# Mutating an antibody against PRTRC system protein C

The target is PRTRC system protein C from Comamonadaceae: MALIAKTISRTFKFNGMTLADPSPEMDMETVKRFYANQYPELLNSVVEGPVTKGTVSTYTFIRAVGAKG

The starting binder is an antibody Fv: VH: QVQLVQSGAEVKKPGSSVKVSCKASGGSSKYYLISWVRQAPGQGLEWMGGIISTLGMTNYAQKFQGRVTITADESTSTAYMELSSLRSEDTAVYYCARARLGKKGFSMDVWGKGTTVTVSS VL: QSVLTQPPSVSAAPGQKVTISCSGSSSNNGYIEFSWYQQLPGTAPKLLIYDNNKRPSGIPDRFSGSKSGTSATLGITGLQTGDEADYYCGTEEYRNVLIPVFGGGTKLTVL

Predicted structure:
């Protein structure tokens, strides 16, 4: 009998969009900086989550309102 | 072992376009970025942009935004870089390079041999 | 000019040690991982050092890297005539965006 390990994949949400995981090794700040070239507003965001449903963990980037620079 | 094989040298007239190919062969990495880096004669390395082939996601250097288009064909493991509105200043060697996407960034661990593009009238 | 500043040239005799500096902007804070590339005359660049101080397989340990703040140093000991090349530092720009940036390059001459 084979040992079956559950693989948890990551997905990211921002501003109603779903953003794919660039690499499972990449940490949260690096994912943010990776997408920031295309979505500069991510730089003023915080990461919430994950919320895990089945084999998918969803991280949400939330724009910080009123945050100091 | 991974190899990047680039298309052959090109001679182009000002105002035209060039499309350079970069085929990956050999071993594989699940998570990689194909970058394009050019080097004008006697000059340093200049990053132009890149693509994550599995996602089709592109990034471009600001200098080349609007003139460069980077695409990939996953079925052939080939990336393409097209540079339009060529000028004599675009004469350079164009390299493709593969970067492994690590925890905090990436580095370009495999390089193609380069494609010489000469822009002259 | 380049965000990463390197001396245009350095030289040393065979068997000697040389260092090549790479100075980043003071605005690059906390997430600067330096790499070094060797470009032998007429060839493509080759990765020498990644993650500040790690060597890929096949790179001899006489090549070393270090980081101090926003600056990096490539060290080469036991210089050989075959080390004559251009050397580039590289990093991802920390200033909020993950974009590759190269230094202007340093020509190493082995006399």
């Amino acid at each position: 009998m084979a040992l079956i390990a559950k693989t948890i994949s990551r997905t990211f949400k921002f501003n109603g969009m779903t953003l794919a995981d660039p690499s499972p090794e990449m940490d949260m700040e690096t994912v943010k900086r990776f997408y920031a070239n295309q979505y500069p507003e991510l730089l003023n965001s915080v990461v919430e989550g994950p919320v895990t449903k089945g084999t998918v963990s969803t991280y949400t980037f939330i724009r910080a309102v009123g945050a100091k620079g | 072992q991974v190899q990047l094989v680039q298309s052959g040298a090109e001679v182009k007239k000002p105002g035209s376009s060039v499309k350079v190919s970069c085929k990956a062969s050999g071993g594989s990495s699940k998570y990689y970025l194909i970058s394009w880096v050019r080097q004008a004669p006697g000059q340093g390395l200049e990053w132009m942009g890149g693509i994550i082939s599995t996602l089709g996601m592109t990034n471009y250097a600001q200098k080349f935004q609007g003139r460069v288009t980077i695409t990939a064909d996953e079925s052939t493991s080939t990336a393409y870089m097209e540079l339009s509105s060529l000028r004599s200043e675009d004469t350079a060697v164009y390299y493709c390079a593969r970067a492994r996407l690590g925890k905090k960034g990436f580095s370009m661990d495999v390089w193609g041999k380069g494609t010489t593009v000469t822009v002259s009238s | 000019q380049s965000v990463l500043t390197q001396p245009p040239s350095v030289s040393a005799a065979p068997g000697q040690k040389v260092t090549i500096s790479c100075s980043g902007s003071s605005s690059n804070n906390g997430y600067i991982e330096f790499s070094w590339y060797q470009q032998l005359p007429g060839t493509a660049p080759k990765l020498l050092i990644y993650d500040n101080n790690k060597r890929p397989s096949g790179i001899p340990d006489r090549f070393s890297g270090s980081k101090s703040g926003t600056s990096a140093t490539l060290g080469i000991t036991g210089l050989q005539t075959g080390d004559e090349a251009d050397y580039y530092c590289g990093t991802e720009e920390y200033r909020n965006v993950l974009i590759p940036v190269f230094g202007g390059g340093t020509k190493l001459t082995v006399l």

Residues are numbered sequentially along each chain, and the antibody's are marked VH or VL. All structures and outcomes here come from prediction, not experiment.

The site combines a loop, target Ala20 to Asp27, with a helical surface that includes target Thr30, Arg33, Phe34 and Asn37. In the starting design, our first lead, VH Leu101 and Lys103 hold the loop through backbone hydrogen bonds, while VH Ile52, VH Met57 and VL Leu98 gather around target Phe34.

## Step 1: VH G102R

VH G102R leaves predicted affinity about the same. The glycine in CDR-H3 only grazes target Glu25 and Met26, and arginine does likewise, forming no salt bridge despite the nearby acid. VL Tyr31 loses its contact with target Glu29. The mutation is not kept.

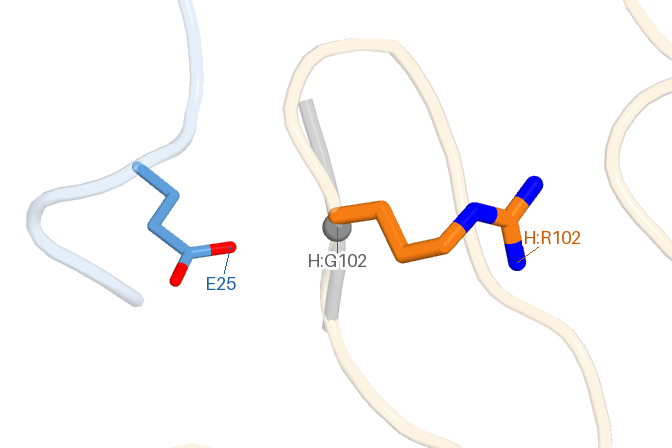
VH G102R beside target Glu25, with the old side chain gray, the new one orange and the target blue. Each close-up shows one of several predicted models, with close polar atoms joined by dashes; a bond that most other predictions lack is treated as absent in the text.

## Step 2: VH Y31R

With VH Y31R, predicted affinity holds steady. The CDR-H1 tyrosine rests against target Ser23 and Pro24, whereas arginine hydrogen-bonds to the backbone of target Asp21. This looks like an even trade, and the current lead stays.

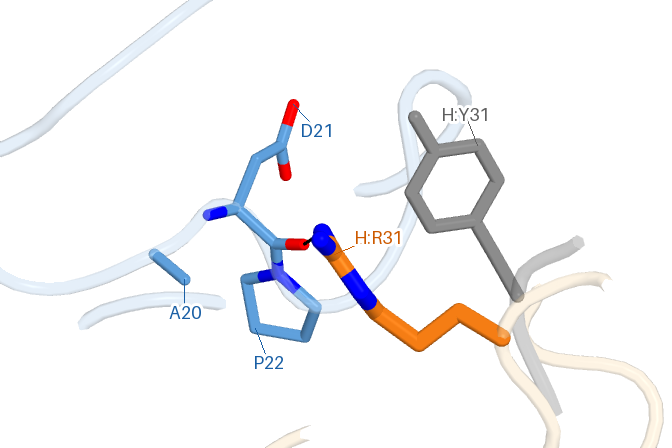
VH Y31R near target Ala20, Asp21 and Pro22, with the old binder laid onto the new pose.

## Step 3: VH L101N and VL Y31F

Pairing VH L101N with VL Y31F makes predicted affinity fall. In the current lead, the leucine lies against target Ser23 and Met26, and the tyrosine against target Glu29. The variant cannot be placed reliably and is dropped. Polar asparagine may suit the methionine poorly, but either mutation could be responsible.

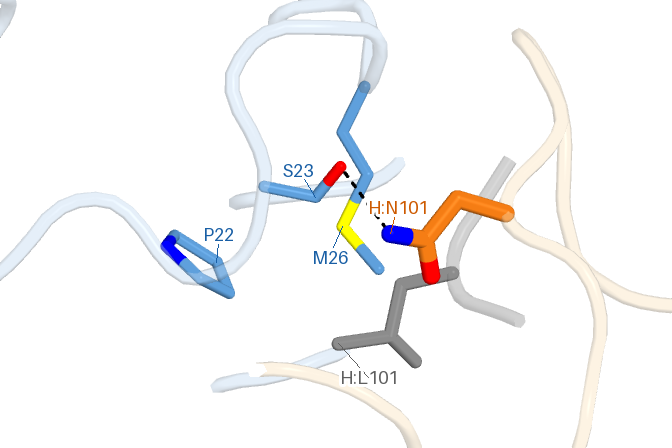
VH L101N with target Pro22, Ser23 and Met26.

## Step 4: VH L101T and G102I

When VH L101T and G102I arrive together, predicted affinity decreases. No dependable binding arrangement emerges, and neither is kept. Both new side chains branch close to the backbone, which might distort CDR-H3 where it meets target Ser23 and Met26, though their effects cannot be separated.

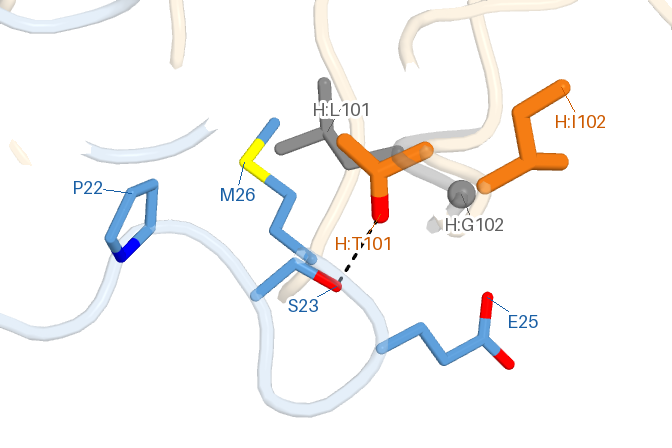
VH L101T and G102I with target Pro22, Ser23, Glu25 and Met26.

## Step 5: VH L101A

VH L101A produces no real change in predicted affinity. Alanine gives up leucine's close fit against target Ser23 and Met26, along with the backbone hydrogen bond to Ser23, and VL Asn96 loses contact with target Leu43. However, VH Phe106 now meets target Met26, which may compensate. The starting design remains the current lead.

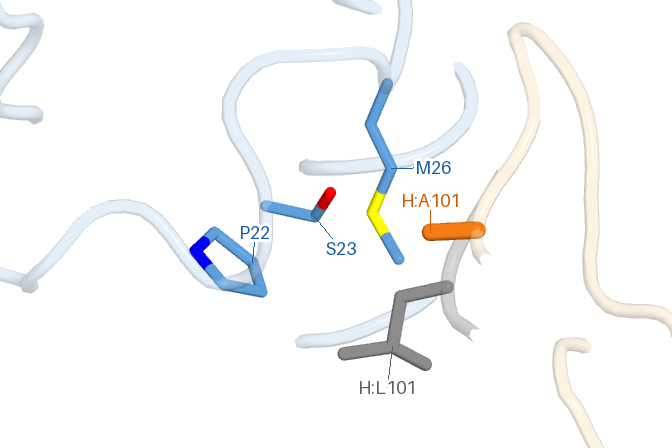
VH L101A beside target Pro22, Ser23 and Met26.

## Step 6: VH K104Y

After VH K104Y, predicted affinity falls. The lysine has only marginal contact with target Asp27 and Thr30, and the tyrosine variant's placement is uncertain. Losing a positive charge near the aspartate is one plausible cause, and the ring's bulk is another. Lysine stays.

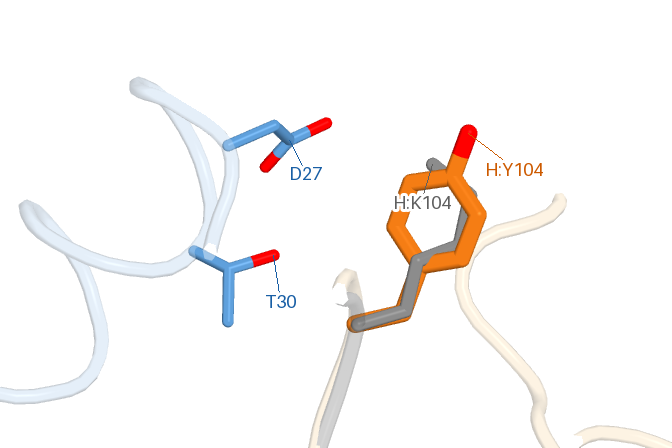
VH K104Y near target Asp27 and Thr30.

## Step 7: VH K103F and VL Y94D

Combining VH K103F with VL Y94D decreases predicted affinity. The lysine lies along target Asp27 and makes backbone hydrogen bonds to it and to Thr30, while the tyrosine brushes target Arg33. With no trustworthy model of the new complex, the loss cannot be assigned to either mutation, and both are discarded.

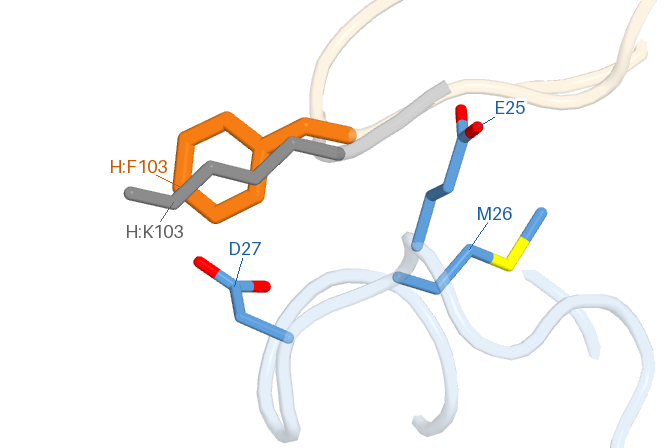
VH K103F with target Glu25, Met26 and Asp27.

## Step 8: VL V97G

With VL V97G, predicted affinity rises, and this becomes the current lead. The CDR-L3 valine sits against target Asn37, whereas glycine only skims target Arg33, Ala36, Asn37 and Leu43. VL Asn96 also loosens from Leu43. These contacts do not explain the gain, though glycine's flexibility may help neighboring VL Leu98 settle.

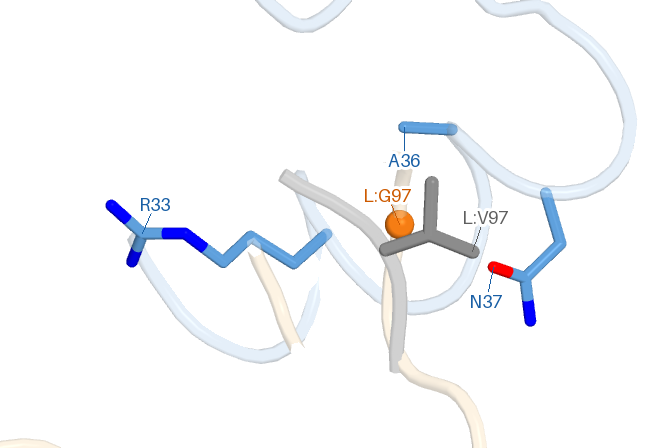
VL V97G beside target Arg33, Ala36 and Asn37.

## Step 9: VH I52R and L101R

VH I52R plus L101R makes predicted affinity fall sharply. In the current lead, the isoleucine contacts target Pro22 and Phe34, and the leucine contacts target Pro22, Ser23 and Met26. The variant finds no convincing fit and is dropped. Burying charge on this largely nonpolar patch is probably costly, although neither arginine is tested alone.

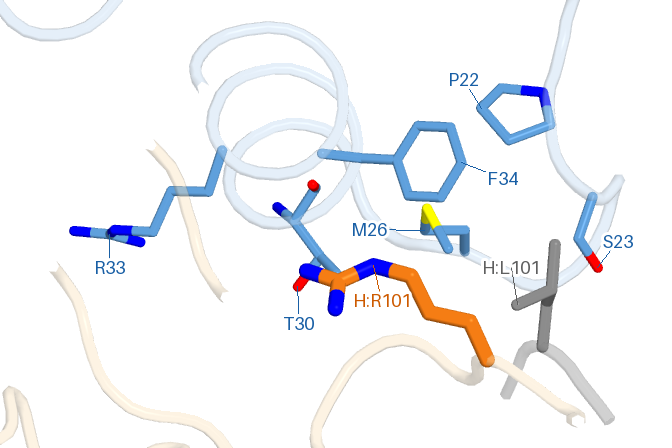
VH L101R laid onto the earlier design's pose, with target Pro22, Ser23, Met26, Thr30, Arg33 and Phe34.

## Step 10: VL L98T

VL L98T decreases predicted affinity. Leucine nestles against target Arg33 and Phe34, with a hydrogen bond between its backbone and that of Arg33. The threonine variant cannot be positioned with confidence, but a shorter, more polar side chain would likely cover the aromatic ring less well. Leucine is retained.

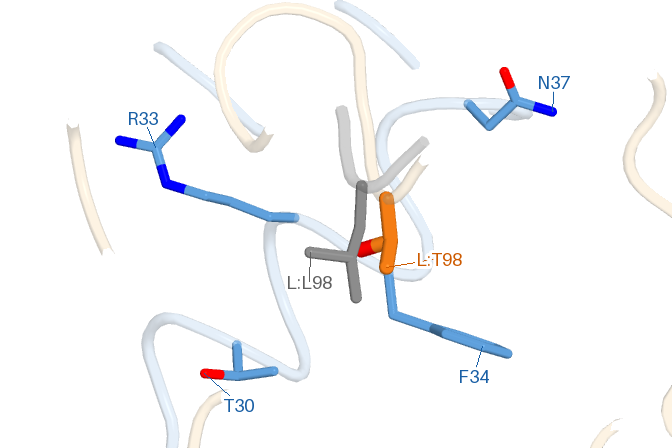
VL L98T with target Thr30, Arg33, Phe34 and Asn37.

## Step 11: VH T58A

Following VH T58A, predicted affinity increases, so the mutation joins VL V97G in the current lead. At this CDR-H2 position, both threonine and alanine make only glancing contact with target Gln38. The contacts offer no explanation for the improvement.

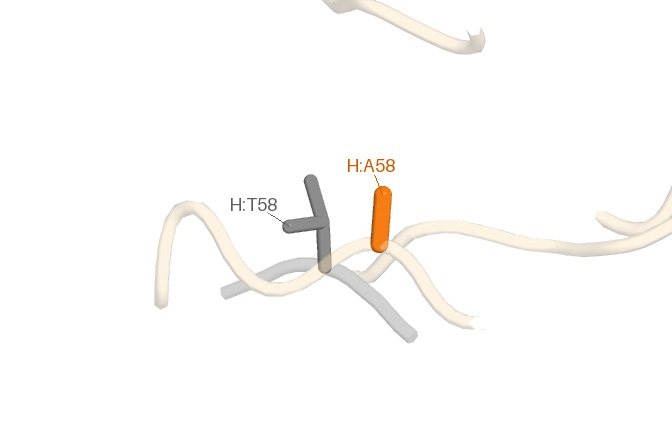
VH T58A, with no target residue close enough to be drawn.

## Step 12: VL N96Y

VL N96Y brings a rise in predicted affinity and is carried forward. Asparagine lightly touches target Ala36, Asn37 and Leu43, and tyrosine is similarly loose beside Ala36 and Leu43. An aromatic ring may suit these nonpolar neighbors, but no firm new contact supports that idea.

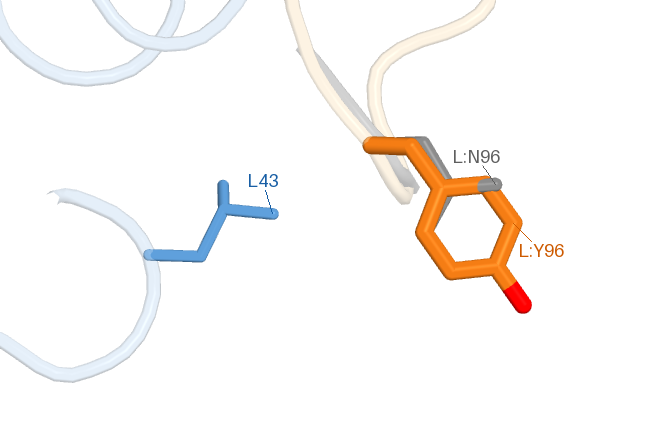
VL N96Y near target Leu43.

## Step 13: VL L98R

With VL L98R, predicted affinity decreases steeply. Leucine still holds target Arg33 and Phe34 in the current lead, and its backbone now also bonds to target Asn37. Arginine yields no reliable complex and is rejected. It might be repelled by Arg33, but together with the threonine result, the simpler inference is that this position needs a hydrophobic side chain.

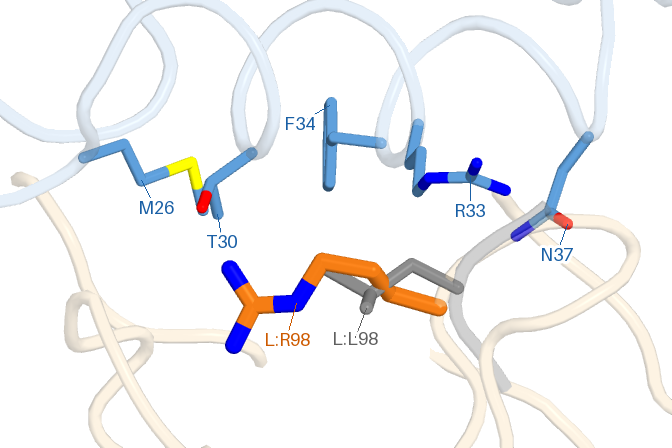
VL L98R among target Met26, Thr30, Arg33, Phe34 and Asn37.

## Step 14: VL I99D

VL I99D causes a large fall in predicted affinity. Isoleucine scarcely reaches target Asn37, while aspartate hydrogen-bonds to it, but VL Arg95 loses its backbone hydrogen bond to target Arg33. The new bond may not repay that loss and the cost of stripping water from a carboxylate. The current lead is unchanged.

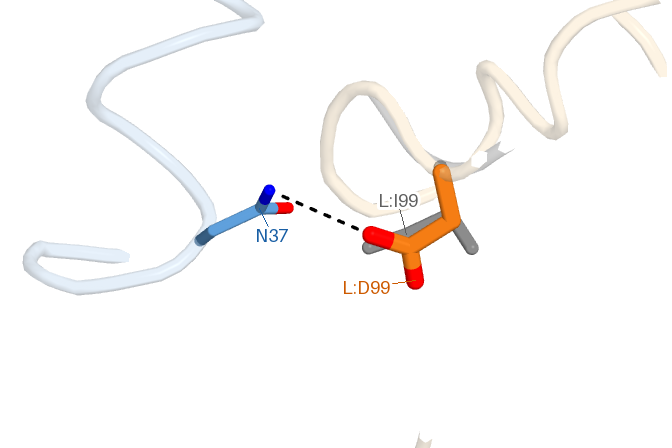
VL I99D beside target Asn37.

## Step 15: VH I34M and L101M

Together, VH I34M and L101M increase predicted affinity, and both enter the current lead. VH position 34 has no consistent target contact before or after. VH Met101 keeps leucine's contacts with target Ser23 and Met26, including the backbone hydrogen bond, but gives up target Pro22.

Elsewhere, VH Leu55 picks up that proline, VH Phe106 meets target Met26, and VL Ile99 closes on target Asn37. Flexible methionine may let the surrounding residues fit better, though neither mutation can take the credit alone.

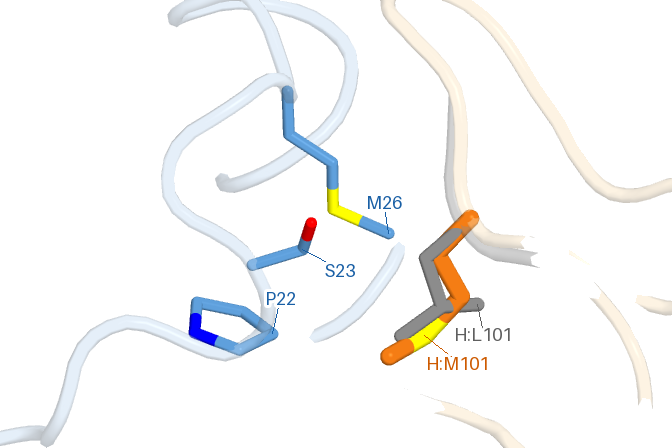
VH L101M with target Pro22, Ser23 and Met26.

## Step 16: VL Y96G

After VL Y96G, predicted affinity falls. Both residues sit loosely by target Ala36 and Leu43, and glycine also grazes target Asn37, but VL Ile99 loses its close contact with Asn37. A second glycine next to VL Gly97 may leave the loop too mobile. Tyrosine stays.

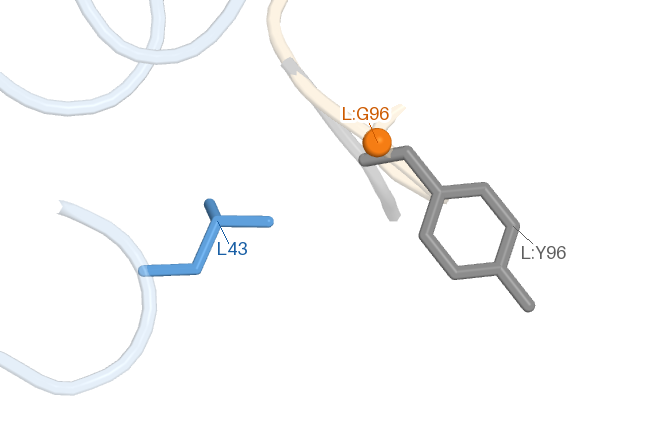
VL Y96G near target Leu43.

## The resulting design

The best design overall carries VH I34M, T58A and L101M with VL N96Y and V97G: VH: QVQLVQSGAEVKKPGSSVKVSCKASGGSSKYYLMSWVRQAPGQGLEWMGGIISTLGMANYAQKFQGRVTITADESTSTAYMELSSLRSEDTAVYYCARARMGKKGFSMDVWGKGTTVTVSS VL: QSVLTQPPSVSAAPGQKVTISCSGSSSNNGYIEFSWYQQLPGTAPKLLIYDNNKRPSGIPDRFSGSKSGTSATLGITGLQTGDEADYYCGTEEYRYGLIPVFGGGTKLTVL

Its predicted affinity is far above that of the starting design, although confidence in the modelled interface is only moderate.

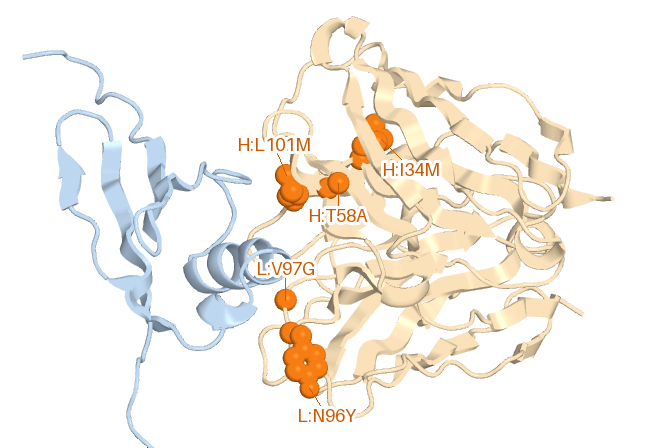
The final complex, with the target pale blue, the binder pale orange and the mutated side chains as orange spheres.

## What this target wants

The predictions favor hydrophobic cover for target Pro22, Met26 and Phe34, supplied by VH Ile52, Leu55, Met57, Met101 and Phe106 together with VL Leu98. The case for VL Leu98 is clearest, since both single replacements decrease predicted affinity. VH position 101 accepts leucine, alanine or methionine, while polar replacements fare worse, though only ever alongside a second mutation.

Polar contacts surround this patch in the final model. VH Arg100 and Lys104 form salt bridges with target Glu25 and Asp27 respectively, and VH Ala58 and Asn59 hydrogen-bond to target Gln38. The backbones of VH Met101 and Lys103 anchor the target loop, while those of VL Tyr94 and Leu98 hold target Arg33. The predictions also prefer VL Tyr96, VL Gly97 and VH Ala58, perhaps for their effects on loop shape.

The changes to avoid, on this computed evidence, are adding charge to the hydrophobic patch, placing aspartate at VL position 99, and trading VH Lys104 for tyrosine.